The target is a STAS domain-containing protein. Its site combines helical surface with neighbouring loops.

Target sequence: MTFFPTPHDLPECTLLGFPSEIDLSNADVVLVGALDVVDARRDRLRLLVLDLTRTHFMDSQGVRVIAGLRVRLPRPAQLRVAARPEGMASRVLELTGMRRDVPVYDNLAEAIES

The binder was a nanobody (VHH) of 123 residues, starting from: QLQLQESGPGLVKPSETLSLTCTVSGGSVSDVDLYWSWIRQPPGKGLEWIGHIFFGTITDYNPSLENRVTISVDTSKNQFSLKLSSVTAADTAVYYCARSVGRRSIGGNFDYRGQGTLVTVSS

Numbering runs sequentially along each chain and follows no antibody scheme. The target's loops supplied E21, D23, F57, M58 and D59 to the site, and its helices supplied S60, Q61, R64, M88, R91, V92, L95 and T96. All structures and outcomes here were predicted by a model, and none was measured experimentally. Each step altered the parent sequence, meaning the best binder so far, and only advantageous changes were carried forward.

## Step 1: F54->G

In the binder's CDR2, F54 lay against target F57 and D59. Replacing it with glycine was predicted to be severely damaging. No reliable pose emerged, probably because glycine removed the packing surface and loosened the loop.

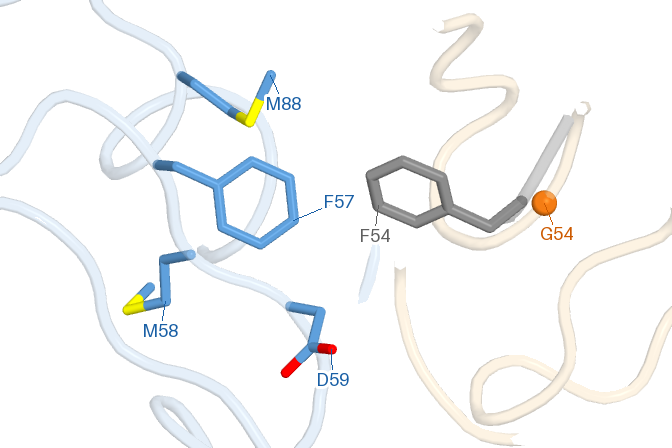
F54->G overlaid on the parent pose, with the old side chain gray, the new residue orange, and target F57, M58, D59 and M88 blue. In every panel, a dashed line is a polar contact in that particular model; the text counts only contacts that most of the models share.

## Step 2: R103->T

Binder R103, in CDR3, formed a salt bridge with target E21 and rested on D23 and F57. Threonine was predicted to be highly damaging, leaving the binding geometry uncertain. A short, neutral side chain presumably could neither reach nor complement this acidic patch.

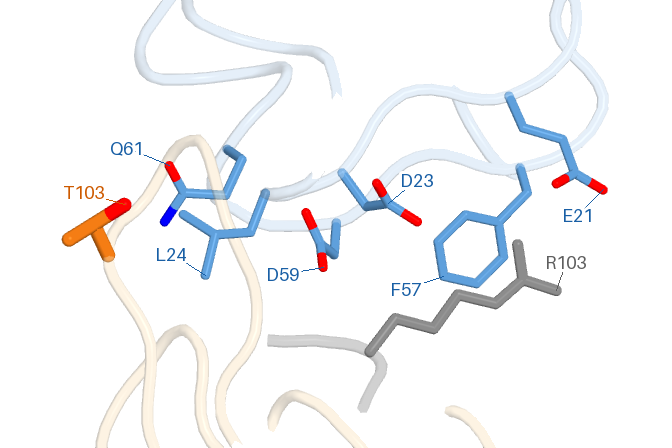
R103->T overlaid on the parent pose, near target E21, D23 and F57.

## Step 3: F54->Y

This change added a hydroxyl to the binder ring that touched target F57 and D59. It was predicted to be damaging. Tyrosine kept target D59 and hydrogen-bonded to the S60 backbone but lost F57, while binder F55 lost target D59. Accommodating the hydroxyl may have displaced both rings.

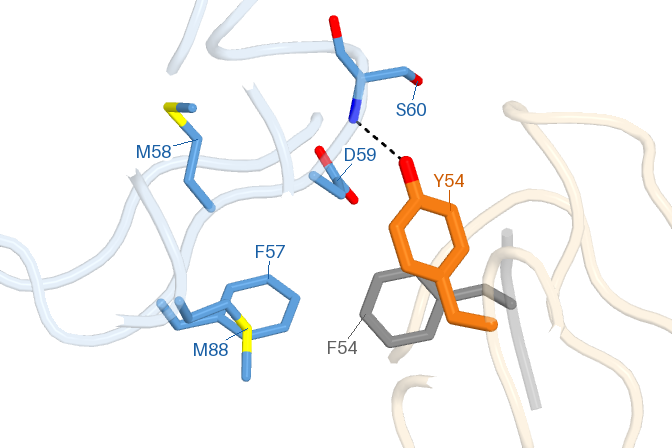
F54->Y beside target F57, D59 and S60.

## Step 4: T57->W

Binder T57, in CDR2, hydrogen-bonded to target R91 and touched L95. The prediction for tryptophan was strongly damaging. The complex could not be placed with confidence, perhaps because the indole was too bulky to fit against the helix.

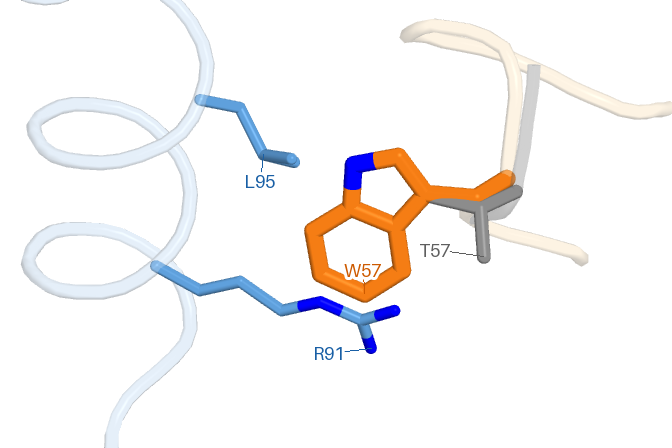
T57->W overlaid on the parent pose, near target R91 and L95.

## Step 5: F55->P

Binder F55, also in CDR2, nestled among target D59, S60, V92, L95 and T96. Proline was predicted to be severely damaging and gave no dependable pose. It likely gave up much of that packing while constraining the loop backbone.

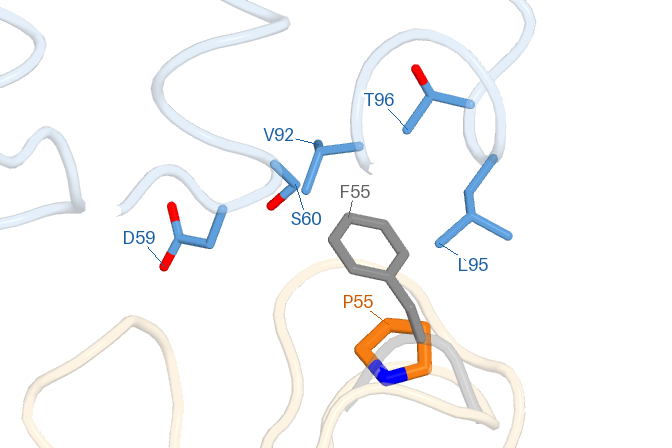
F55->P overlaid on the parent pose, near target V92, L95 and T96.

## Step 6: V32->I

In CDR1, binder V32 only grazed target S60. Isoleucine was predicted to be advantageous and entered the parent sequence. It packed against target S60 and made a backbone hydrogen bond to it. The extra carbon plausibly closed a small gap and helped seat the loop.

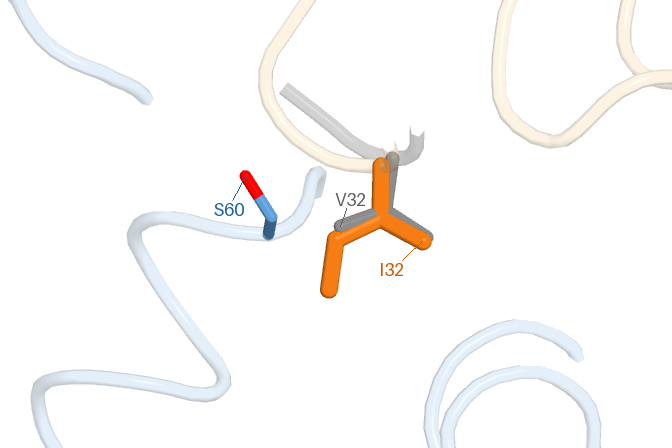
V32->I beside target S60.

## Step 7: T57->E

Glutamate replaced the binder threonine that hydrogen-bonded to target R91 and contacted L95. The change was predicted to be tolerated, about level with the parent sequence, so threonine stayed. Glutamate formed a salt bridge with target R91 and retained L95. The cost of stripping water from the charges may have offset their attraction.

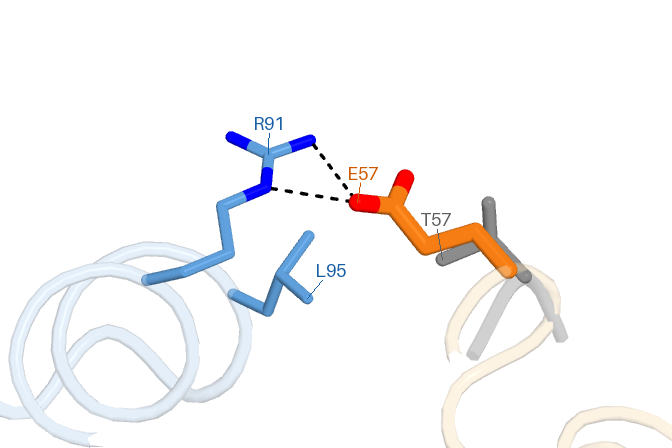
T57->E beside target R91 and L95.

## Step 8: F55->W

This change enlarged the binder ring lying among target D59, S60, V92, L95 and T96. Tryptophan was predicted to be very damaging. No trustworthy pose resulted, suggesting that the space had a size limit.

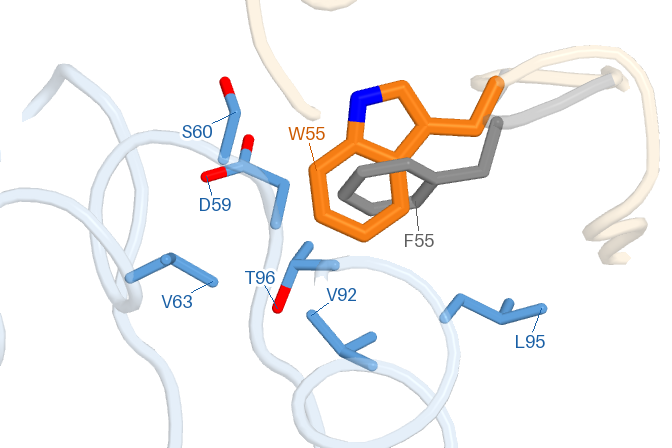
F55->W among target D59, S60, V92, L95 and T96.

## Step 9: D33->E

Binder D33, in CDR1, hydrogen-bonded to target S60 and paired with the charge of R64. Lengthening it to glutamate was predicted to be damaging. The salt bridge survived, but the hydrogen bond disappeared, as did the packing of binder I32 against target S60. Since the charge was unchanged, aspartate's shorter reach apparently mattered.

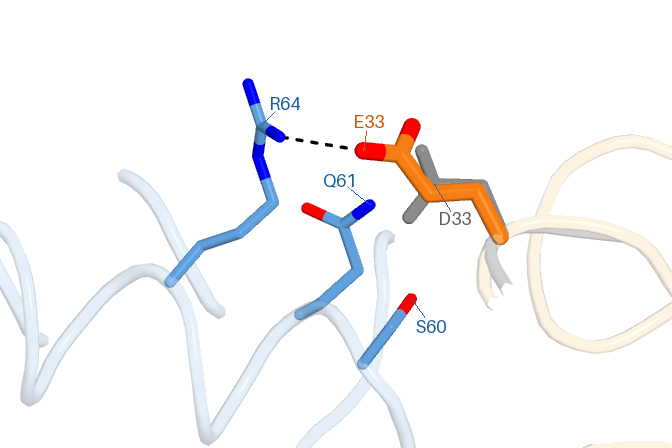
D33->E beside target S60, Q61 and R64.

## Step 10: D60->E

Binder D60, in CDR2, had no consistent contact with the target. Here glutamate was predicted to be advantageous, and it was kept. It lay against target F57, and binder R103 recovered the packing on target D23 seen in the starting design. The added methylene probably let the side chain reach the aromatic ring.

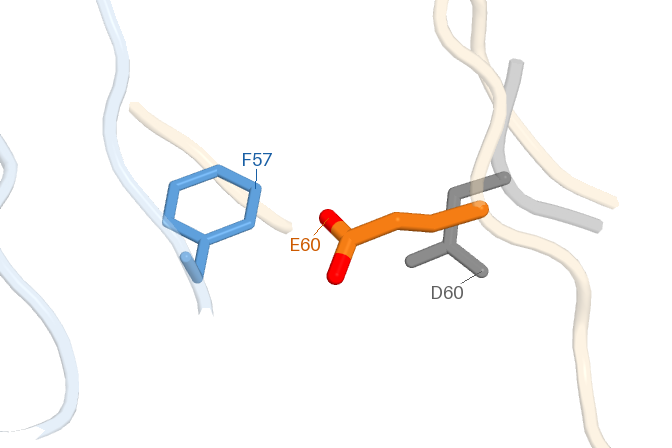
D60->E beside target F57.

## Step 11: F54->I + F55->L

Two binder rings became aliphatic together. F54 had touched target F57 and D59, and its neighbour F55 had touched target D59, S60, V92, L95 and T96. The pair was predicted to be advantageous and joined the parent sequence.

In this model, binder I54 contacted target D59, binder L55 contacted target V92 and T96, and binder I58 gained target V92. Smaller hydrophobic side chains may have let CDR2 settle closer to the helix, although neither change could be credited alone.

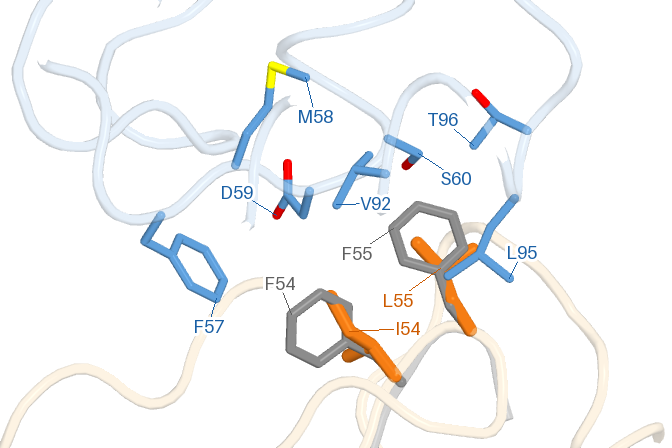
F54->I + F55->L near target F57, D59, V92, L95 and T96.

## Step 12: V101->W

Binder V101, in CDR3, made only glancing contact with target L24. Tryptophan at this position was predicted to be damaging. It engaged that leucine no better, and binder T57 lost its hydrogen bond to target R91. The local contacts did not explain the result, though the bulk may have shifted the binder.

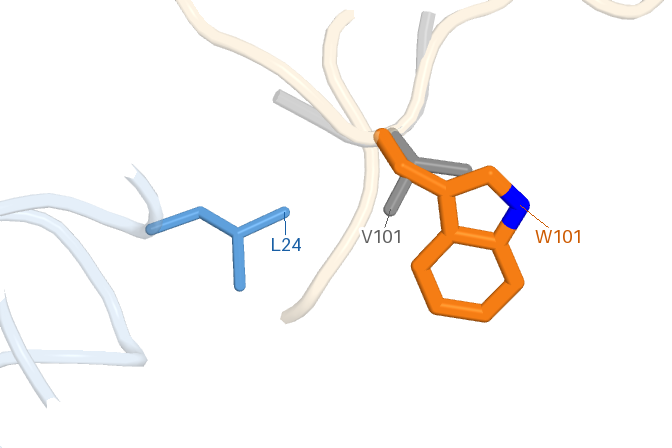
V101->W beside target L24.

## Step 13: Y35->K

Binder Y35, in CDR1, packed against target F57 and D59 and hydrogen-bonded to the latter. Lysine was predicted to be severely damaging, with no reliable pose. A positive charge near the aspartate seemingly could not replace a rigid ring bearing a hydroxyl.

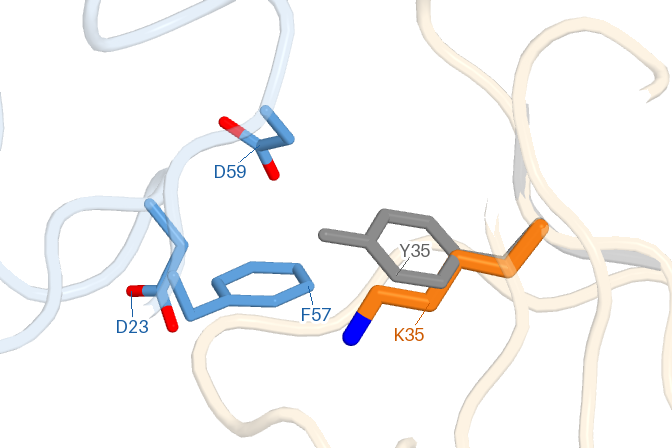
Y35->K overlaid on the parent pose, near target D23, F57 and D59.

## Step 14: E60->R

This change reversed the charge of binder E60, which rested on target F57. It was predicted to be strongly damaging. Arginine gained a salt bridge to target E21 but left the ring. It may also have competed with binder R103 for the same acidic patch, so the new ion pair was a poor guide to the overall effect.

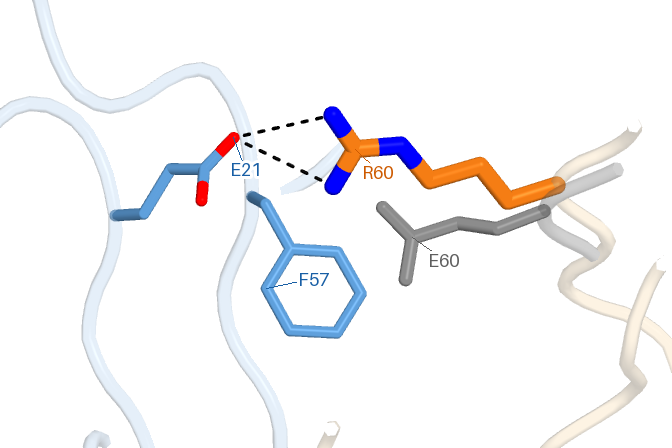
E60->R beside target E21 and F57.

## Step 15: T57->E

This change recurred in a parent sequence that now also carried I54, L55 and E60. Binder T57 still hydrogen-bonded to target R91 and touched L95. This time glutamate was predicted to be advantageous, and it was retained.

It formed the salt bridge and kept target L95 as in step 7, but now also packed along target R91. The altered CDR2 may have positioned it better, illustrating how the value of a change can depend on its neighbours.

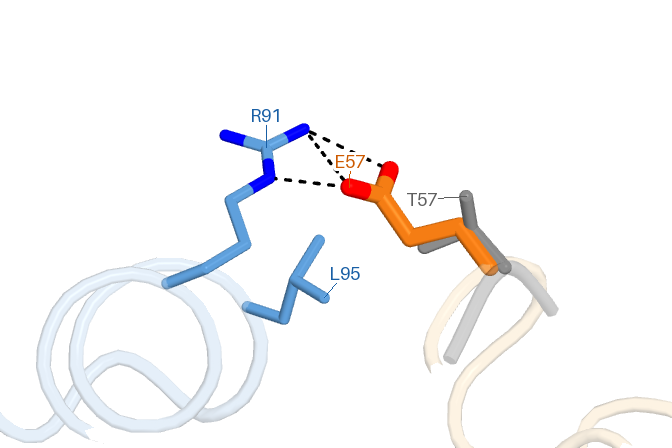
T57->E with target R91 and L95.

## Step 16: L55->Y

In the current parent sequence, binder L55 contacted target V92, L95 and T96. Tyrosine was predicted to be highly damaging. It reached target D59 and S60 and hydrogen-bonded to the S60 backbone, but lost L95. Binder I32 also lost both interactions with target S60, and binder I54 lost target F57. The longer, polar ring probably pushed its neighbours out of place.

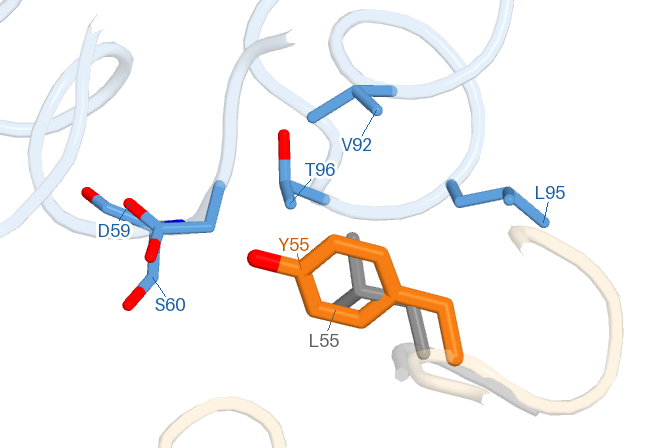
L55->Y among target D59, S60, V92, L95 and T96.

## The resulting design

The best design came from step 15 and carried V32->I + F54->I + F55->L + T57->E + D60->E. Together these changes were predicted to be strongly advantageous over the start, and the interface was modelled with confidence.

Final sequence: QLQLQESGPGLVKPSETLSLTCTVSGGSVSDIDLYWSWIRQPPGKGLEWIGHIILGEITEYNPSLENRVTISVDTSKNQFSLKLSSVTAADTAVYYCARSVGRRSIGGNFDYRGQGTLVTVSS

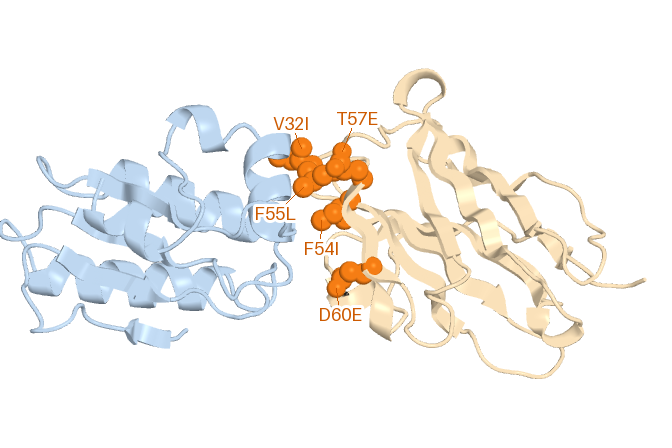
The final complex, with the target pale blue, the binder pale orange and the side chains differing from the start as orange spheres.

## What the predictions favored

Against the target's hydrophobic helical surface, the predictions favored moderately sized nonpolar side chains: binder L55 on target V92, L95 and T96, and binder I58 on target M88, R91, V92 and L95. Target F57 and D59 were covered by binder Y35 and a hydrophobic residue at binder position 54, best as isoleucine alongside L55. Binder E60 added packing on target F57, as binder I32 did on target S60.

Around this packing, the favored charges were complementary and of suitable length. Binder D33 met target R64 and S60, binder R103 met target E21 and D23, and binder E57 met target R91, a benefit seen only after the other CDR2 changes.

In the binder, the predictions argued against glycine or tyrosine at 54; proline, tryptophan or tyrosine at 55; tryptophan at 57 or 101; a longer acid at 33; lysine at 35; arginine at 60; and threonine at 103. A new hydrogen bond or salt bridge was disfavored when it came at the expense of existing packing.